Mutating a minibinder against a bacterial VOC domain

The target is a bacterial VOC domain-containing protein, or possibly one domain of it.

Target sequence: MTTNSARKIFVNLAVSDLKRSMEFFAKLGFEFNPQFTDNNAACMIVSQEAFVMLLTEPFFKGFTKREICNTRTHTEGMFALSCSSRAEVDEIVKKAIAAGGSHAMDPQDHGFMYGWSFYDIDGHHWEVVWMAPEAIQS

Starting binder, 78 residues: GYNFDIEEIESYLKGFGKKLLKRILKYYDKVSEELREEIDRFLKNIQERAKKGEPLSLQIITALMMLDMEVEEQIAQQ

Structure prediction before any mutation:
Amino acid sequence: MTTNSARKIFVNLAVSDLKRSMEFFAKLGFEFNPQFTDNNAACMIVSQEAFVMLLTEPFFKGFTKREICNTRTHTEGMFALSCSSRAEVDEIVKKAIAAGGSHAMDPQDHGFMYGWSFYDIDGHHWEVVWMAPEAIQS
Amino acid sequence: GYNFDIEEIESYLKGFGKKLLKRILKYYDKVSEELREEIDRFLKNIQERAKKGEPLSLQIITALMMLDMEVEEQIAQQ
Repeated sequence: MTTNSARKIFVNLAVSDLKRSMEFFAKLGFEFNPQFTDNNAACMIVSQEAFVMLLTEPFFKGFTKREICNTRTHTEGMFALSCSSRAEVDEIVKKAIAAGGSHAMDPQDHGFMYGWSFYDIDGHHWEVVWMAPEAIQS
Repeated sequence: GYNFDIEEIESYLKGFGKKLLKRILKYYDKVSEELREEIDRFLKNIQERAKKGEPLSLQIITALMMLDMEVEEQIAQQ
């Protein structure tokens, strides 16, 4: 059996103010696919195979019979993104705080990897992680 | 040339889904036969769901985005 190319992932997240959320993530350096963006949804590009769909709450609710998670008191999930350097990890978190996000967990440095985290303006939990190339190549 | 009631399918879709449908159909004759067959299967499924009164699902939206990405990729290679 031959496997195809890597699977795509579309992570759908509820946001209270779509325009404000797009501005928040743009300040962190993320881009959006305008073809998949309208008044109800925006497609944030993570990679060629990974996307985060920011959905207005009414639109999001239309796809589920369950309640939207209260991210102020409950962790729905944690979304980890790779970074190219330790500096990029720090830079993204600092930009997130400056753009109106908040701190989540303390940074963790294990030498072979470095990670930090933040809550976005809707309380979704983001982690950013760098791994040393030596650890991957060896 | 479509085998489907495009107006019925378009009314079933929402938001950017309508825009994506129009773009996919604009390039329908310019993509590979394999991709056209995939588009046909997708549109048949949508039309059947619309006739049954089924609500729009994330599966449909996701598939539509994936089809649009495939169309765009093939057109960009020409």

The target's site combines strands (Phe10, Asn12, Ala41, Phe51, Met53), helical residues (Phe59, Phe63) and loops (Lys8, Pro34 to Asp38). The binder faces it with helices 2 and 4. All structures and binding effects here come from prediction, not measurement. Each design adds mutations to the working design, the best so far, and is compared with it.

1. Q: Are Lys19Arg, Leu20Val and Asp68Tyr together gain-of-affinity mutations? A: Yes, predicted affinity improves, and all three enter the working design. In helix 2, Lys19 only grazes target Pro34, Gln35 and Thr37, whereas Arg19, with more donors, hydrogen-bonds to their backbone. The smaller Val20 keeps target Phe36 but loses Gln35. In helix 4, Tyr68 replaces a charge against Phe36 with a ring and also reaches Gln35. A better grip on this loop is plausible, though no single mutation can be credited.

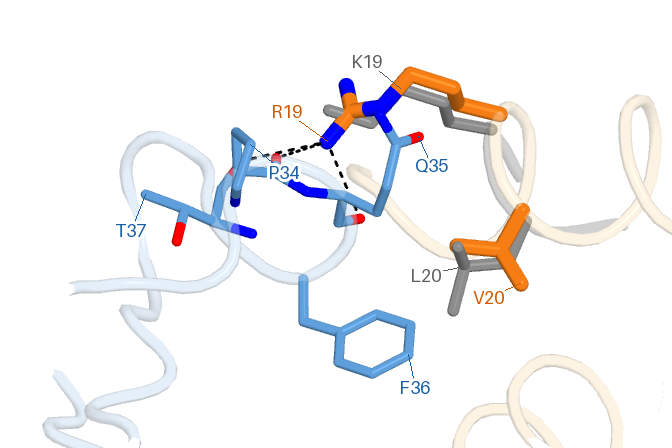
Lys19Arg and Leu20Val beside target Pro34 to Thr37, with old side chains gray, new ones orange and target residues blue. In every panel, a dashed line is a polar contact in that particular model; a bond that most other predictions lack is treated as absent in the text.

2. Q: Do Arg23Thr, Ser57Lys and Met65Leu improve complementarity with the target? A: No, predicted binding worsens, and they are dropped. Beforehand, Arg23 in helix 2 hydrogen-bonds to target Gln35, loop residue Ser57 brushes Phe63, and Met65 in helix 4 rests on Phe10, Phe36 and Met53. The mutant cannot be placed reliably on the target, so its contacts offer no explanation.

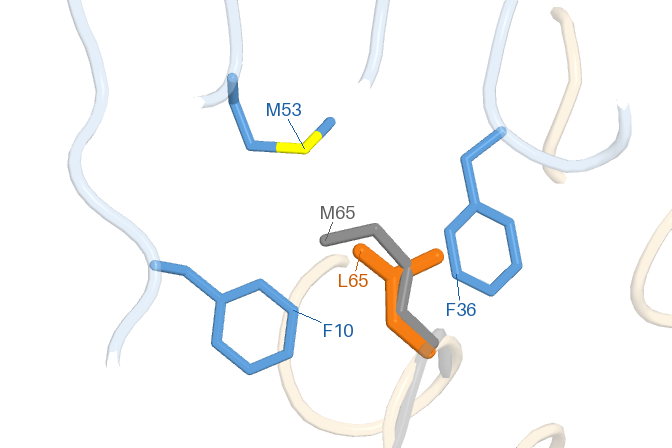
Met65Leu with target Phe10, Phe36 and Met53.

3. Q: Can you tell me whether Asp40Asn and Ala63Thr improve or worsen binding? A: They improve it in the model, and both are kept. Neither binder position, in helices 3 and 4 respectively, contacts the target steadily before or after. Binder Phe16 gains contact with target Gln35, but any effect would be indirect and the cause is unclear.

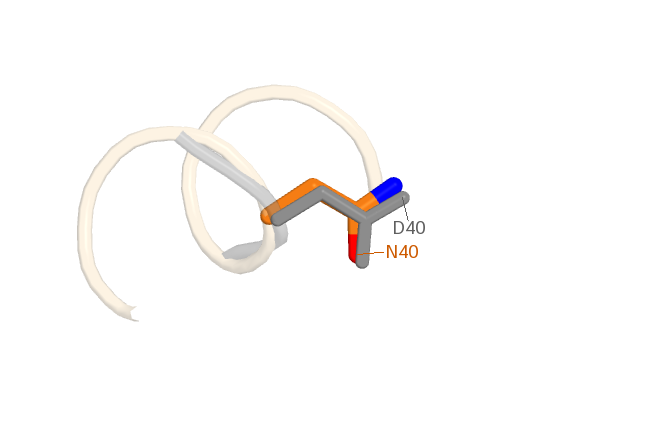
Asp40Asn, with no target residue near enough to draw.

4. Q: Hypothetically, would Arg23Lys and Met69Asp make this binder worse or better? A: Worse, by prediction, so the working design stands. Lys23 keeps arginine's contact with target Gln35 and adds a hydrogen bond, while binder Phe16 leaves Gln35. Met69 in helix 4 lies against target Lys8, Phe10, Phe36 and Phe51. Asp69 forms a salt bridge with Lys8 but touches only Phe36 among the rings. The ion pair probably cannot repay the lost hydrophobic packing.

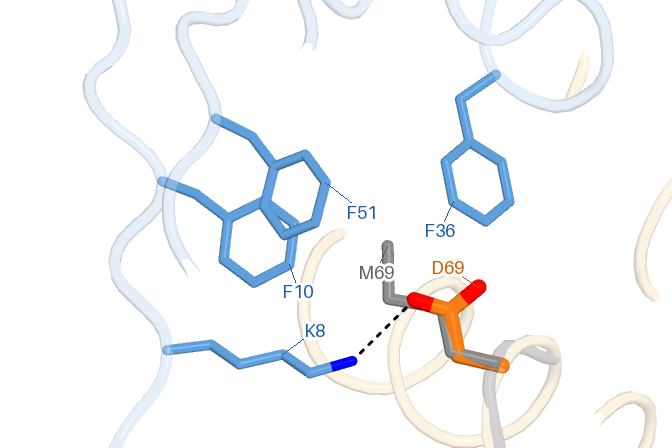
Met69Asp with target Lys8, Phe10, Phe36 and Phe51.

5. Q: Would Met65Leu and Tyr68Trp help or hurt the interaction? A: They are predicted to hurt it badly, and are discarded. Leu65 still meets target Phe10, Phe36 and Met53. Trp68 retains Gln35 and Phe36 and adds a hydrogen bond to Gln35, while binder Phe16 loses Gln35. Such similar contacts hardly explain the fall; branched leucine or bulky tryptophan may fit less comfortably.

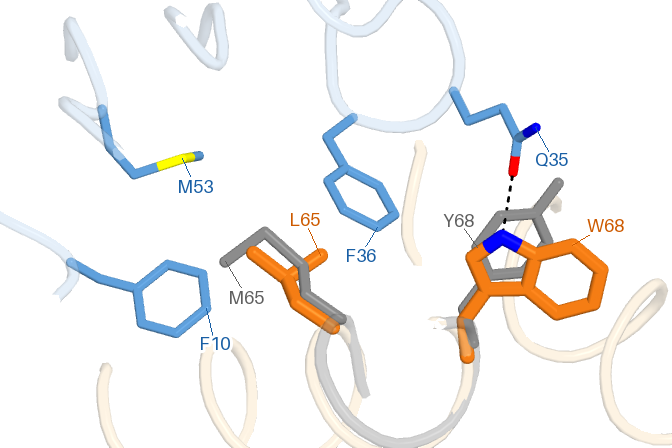
Met65Leu and Tyr68Trp with target Phe10, Gln35, Phe36 and Met53.

6. Q: Would Lys14Gly and Ile60Gln be a step backward? A: No, a predicted step forward, and both join the working design. Neither binder position, 14 in a loop or 60 in helix 4, has a steady target partner either way. Glycine might ease the turn, but the contacts do not explain the gain. Binder Phe16 loses target Gln35 here too, so that contact looks dispensable.

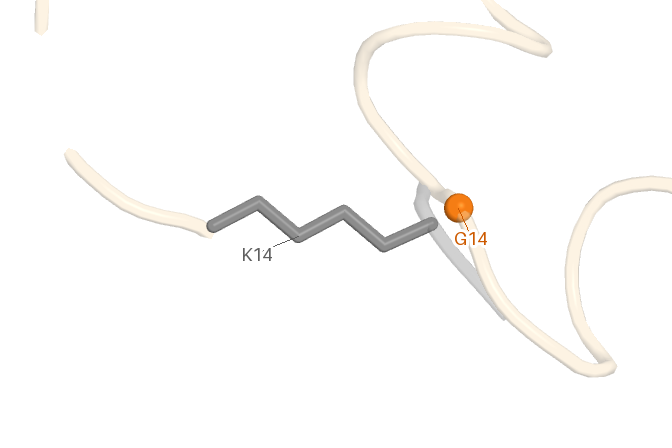
Lys14Gly, with no target residue within drawing range.

7. Q: Are Arg19Lys and Met69Ile gain-of-affinity mutations? A: No, they reduce computed affinity and are not kept. Lys19 still bonds to the backbone of target Pro34 and Thr37, but merely leans on Gln35. Ile69 holds Lys8, Phe36 and Phe51 while losing Phe10. Both swaps are conservative, yet each shortens a side chain's reach, and either could be responsible.

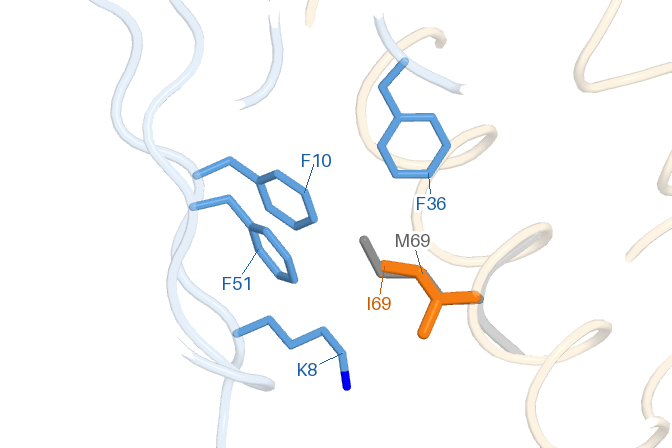
Met69Ile with target Lys8, Phe10, Phe36 and Phe51.

8. Q: Do Glu38Met and Met65His improve complementarity with the target? A: No, modelled binding worsens sharply, and both are set aside. Binder position 38, in helix 3, stays off the interface. His65 keeps target Phe10 and Phe36 but loses Met53; binder Phe16 also loses Thr37, and Met69 loses Phe36. A rigid, polar ring probably suits this greasy patch less than flexible methionine does.

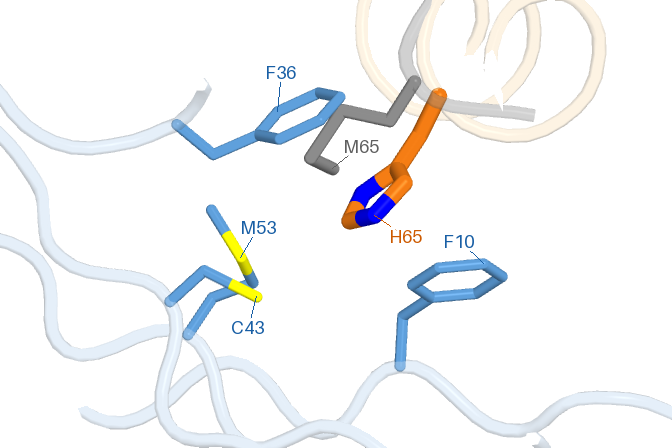
Met65His with target Phe10, Phe36, Cys43 and Met53.

9. Q: Can you tell me whether Arg23Val and Glu38Asp improve or worsen binding? A: Neither; the prediction is about level, and the working design is unchanged. Val23 gives up arginine's hydrogen bond and packing with target Gln35, while binder Arg19 settles against that residue. Binder position 38 still has no steady partner. Arg23's hold on Gln35 thus seems replaceable.

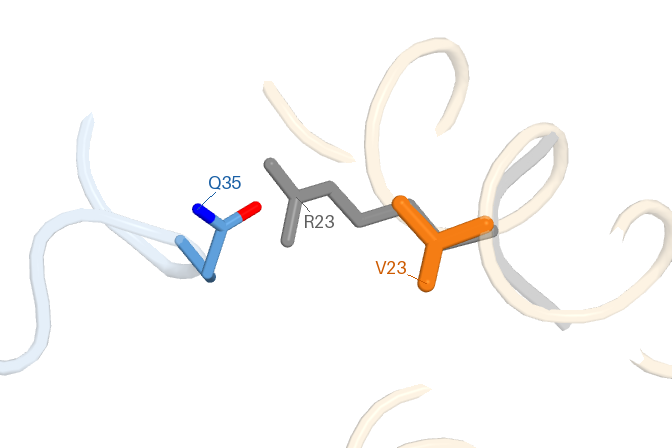
Arg23Val with target Gln35.

10. Q: Hypothetically, would Phe16Asn and Arg23Asn make this binder worse or better? A: Much worse in the model, so neither stays. Phe16, in helix 2, covers target Phe36, Thr37 and Asp38, with a backbone hydrogen bond to Asp38. Asn16 touches Asp38 and bonds to Thr37's backbone but abandons Phe36. Asn23 scarcely reaches Gln35, and binder Arg19 trades its bonds to the loop backbone for another bond to Gln35. Since design 9 tolerates losing Arg23, the missing ring is the likelier cause.

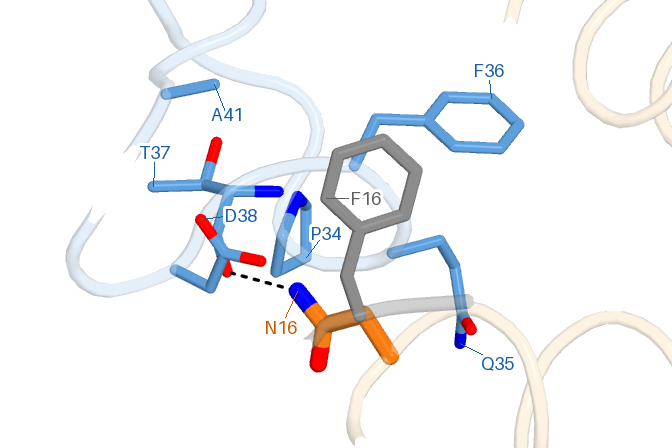
Phe16Asn with target Pro34 to Asp38 and Ala41.

11. Q: Would Met69Gln and Glu70Tyr help or hurt the interaction? A: They hurt predicted binding severely and are left behind. Gln69 keeps target Phe36 and Phe51 but loses Lys8 and Phe10. Next door in helix 4, Tyr70 just skims Lys8, where glutamate has no steady contact. Glutamine is about methionine's length, but its polar tip is probably a poor match for these rings.

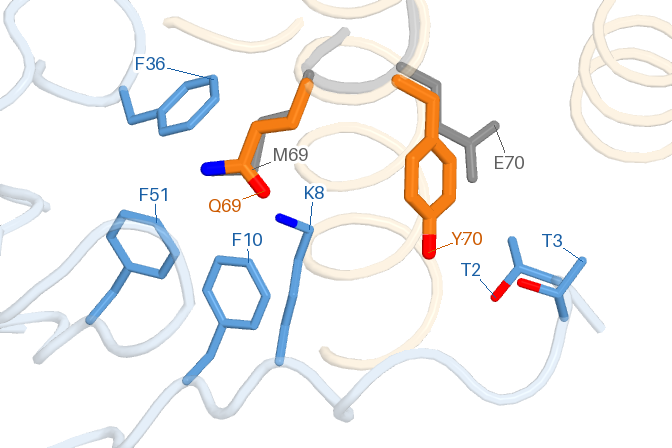
Met69Gln and Glu70Tyr with target Thr2, Thr3, Lys8, Phe10, Phe36 and Phe51.

12. Q: Would Val20Ala and Leu58Val be a step backward? A: Yes, computed binding worsens, and the working design stands. Ala20 hardly reaches target Phe36, which valine sits against. In helix 4, Leu58 spans target Asn12 and Phe63, whereas Val58 keeps only Phe63. Binder Ile61 also comes away from Phe59 and Phe63. Trimming two hydrophobic side chains appears to loosen both ends of the interface.

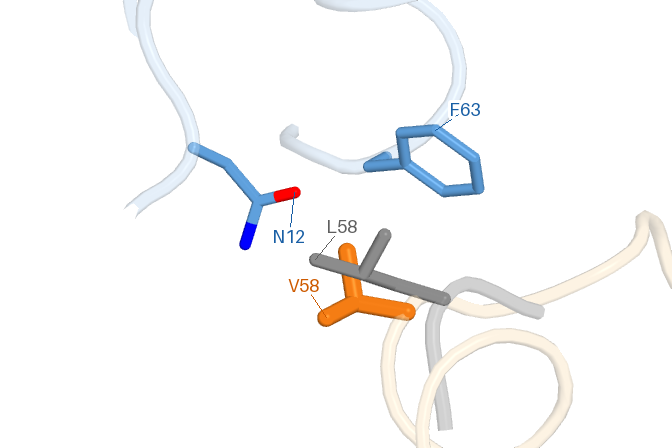
Leu58Val with target Asn12 and Phe63.

13. Q: Are Arg23Tyr and Ile46Ser gain-of-affinity mutations? A: Yes, modelled affinity improves, and both are carried forward. Tyr23 gives up arginine's contacts with target Gln35 and makes no steady new ones. Position 46, in helix 3, is off the interface before and after. Binder Arg19 now lies against Gln35, but it also does so in the neutral design 9, so the contacts leave this gain unexplained.

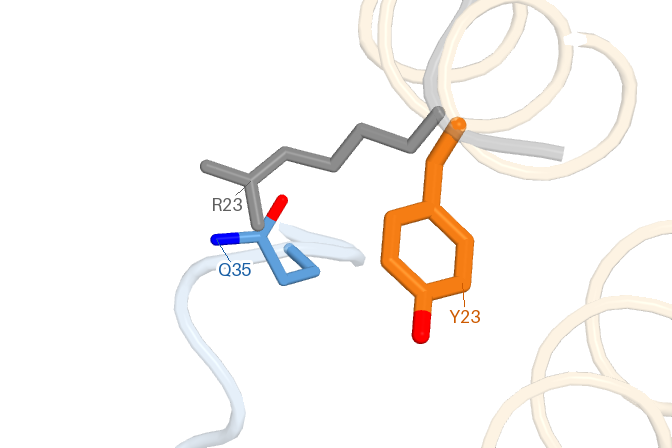
Arg23Tyr with target Gln35.

14. Q: Do Arg19Gly, Ser57Gln and Leu58Arg improve complementarity with the target? A: No, predicted binding worsens greatly, and none is kept. Gly19 loses all of arginine's contacts with target Pro34, Gln35 and Thr37. Gln57, like serine, only brushes Phe63. Arg58 hydrogen-bonds to Asn12 and touches Leu55 and Phe63, but binder Ile61 loses Phe59 and Phe63. Releasing the loop and putting a charge beside the rings may both be costly.

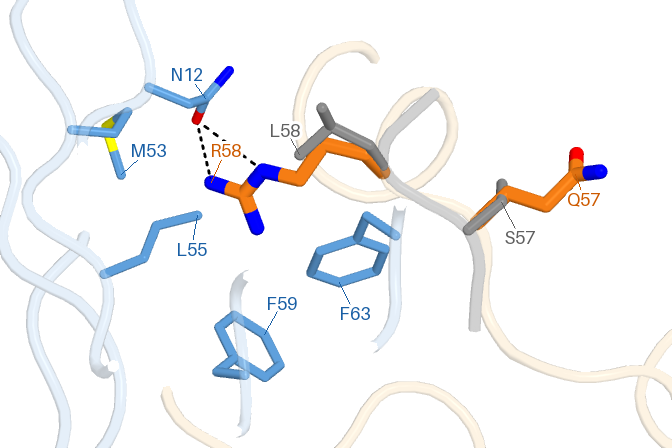
Leu58Arg and Ser57Gln with target Asn12, Met53, Leu55, Phe59 and Phe63.

15. Q: Can you tell me whether Glu38Phe, Leu58Met and Met65Leu improve or worsen binding? A: They worsen it greatly in the model and are dropped. Binder position 38 remains out of contact, Met58 keeps target Asn12 and Phe63, and Leu65 keeps Phe10, Phe36 and Met53. Only binder Phe16's contact with Thr37 disappears, which explains little. Met65Leu also features in designs 2 and 5, making it suspect, though it is never tested alone.

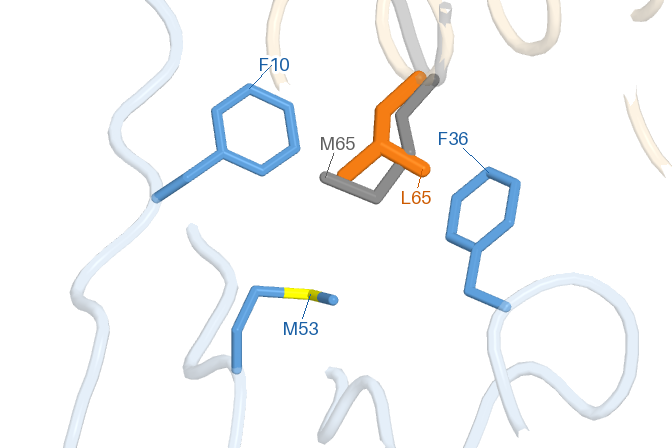
Met65Leu with target Phe10, Phe36 and Met53.

16. Q: Hypothetically, would Phe16Leu, Leu56Ala and Leu58Ile make this binder worse or better? A: Far worse, by prediction, so the working design stays. Beforehand, Phe16 covers target Phe36 to Asp38 and Met53, loop residue Leu56 grazes Phe63, and Leu58 meets Asn12 and Phe63. No trustworthy bound arrangement emerges for the mutant. All three replacements are hydrophobic, so size and shape may matter, but blame cannot be assigned.

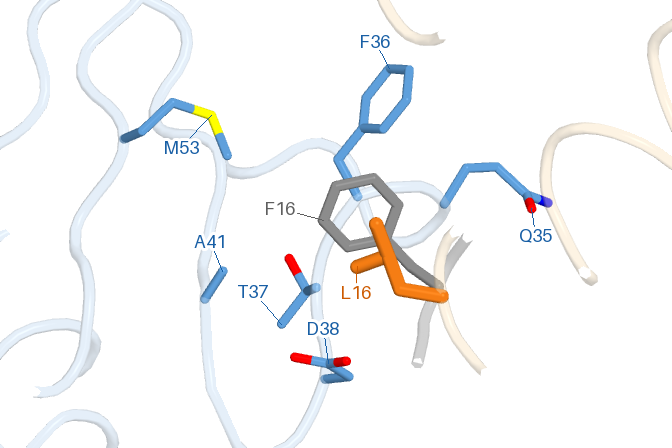
Phe16Leu with target Gln35 to Asp38, Ala41 and Met53.

17. Q: Would Val20Ala and Ile61Ala help or hurt the interaction? A: They are expected to hurt it considerably, and neither is kept. Ala20 loses target Phe36. Ala61, in helix 4, loses isoleucine's contacts with Phe59 and Phe63, and binder Arg19 no longer rests on Gln35. Methyl groups are probably too short to fill the space against these rings.

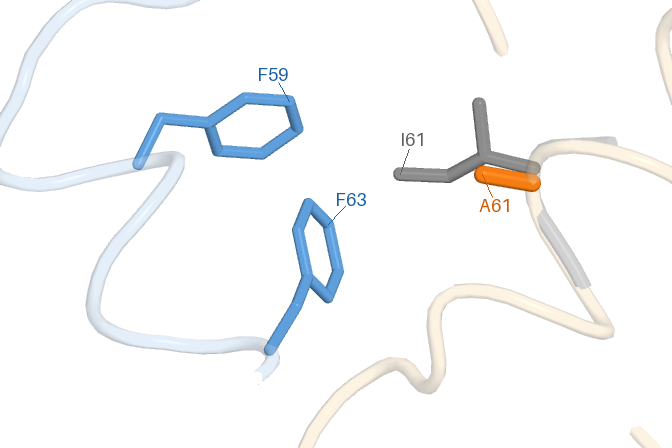
Ile61Ala with target Phe59 and Phe63.

Design 13 is the best overall, predicted to bind far better than the start and with a confidently modelled interface. It carries Lys14Gly, Lys19Arg, Leu20Val, Arg23Tyr, Asp40Asn, Ile46Ser, Ile60Gln, Ala63Thr and Asp68Tyr.

Final binder: GYNFDIEEIESYLGGFGKRVLKYILKYYDKVSEELREEINRFLKNSQERAKKGEPLSLQQITTLMMLYMEVEEQIAQQ

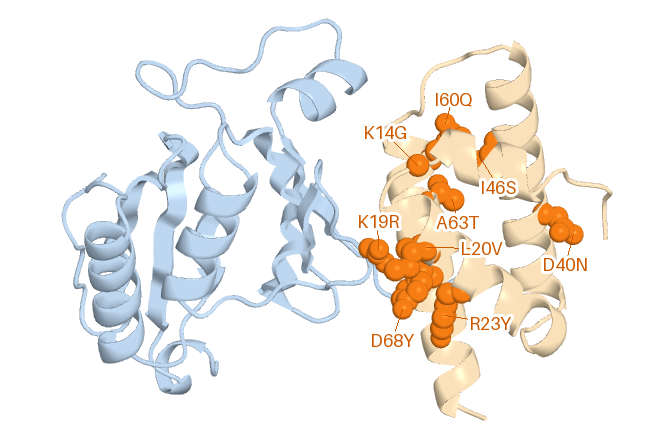
The final complex, with the target pale blue, the binder pale orange and side chains that differ from the start as orange spheres.

The predictions favor a binder that covers the target's aromatic rings and holds its Pro34 to Asp38 loop. For that loop, they favor an aromatic Phe16, Arg19 to bond with the backbone, and Val20 and Tyr68 against target Phe36. In helix 4, they favor flexible, hydrophobic methionines at 65 and 69 over target Phe10, Phe36, Met53 and Phe51, with binder Thr62 and Met66, never varied, also on Phe10. Full-sized aliphatic Leu58 and Ile61 suit target Phe63 and its neighbors. Position 23 needs no direct contact.

Because mutations always come in groups, these preferences are inferences. The predictions argue against shrinking positions 16, 19, 20, 58 or 61, against branched replacements for Met65 or Met69, and against polar or charged groups at 16, 58, 65 or 69, even when they offer a new hydrogen bond or salt bridge.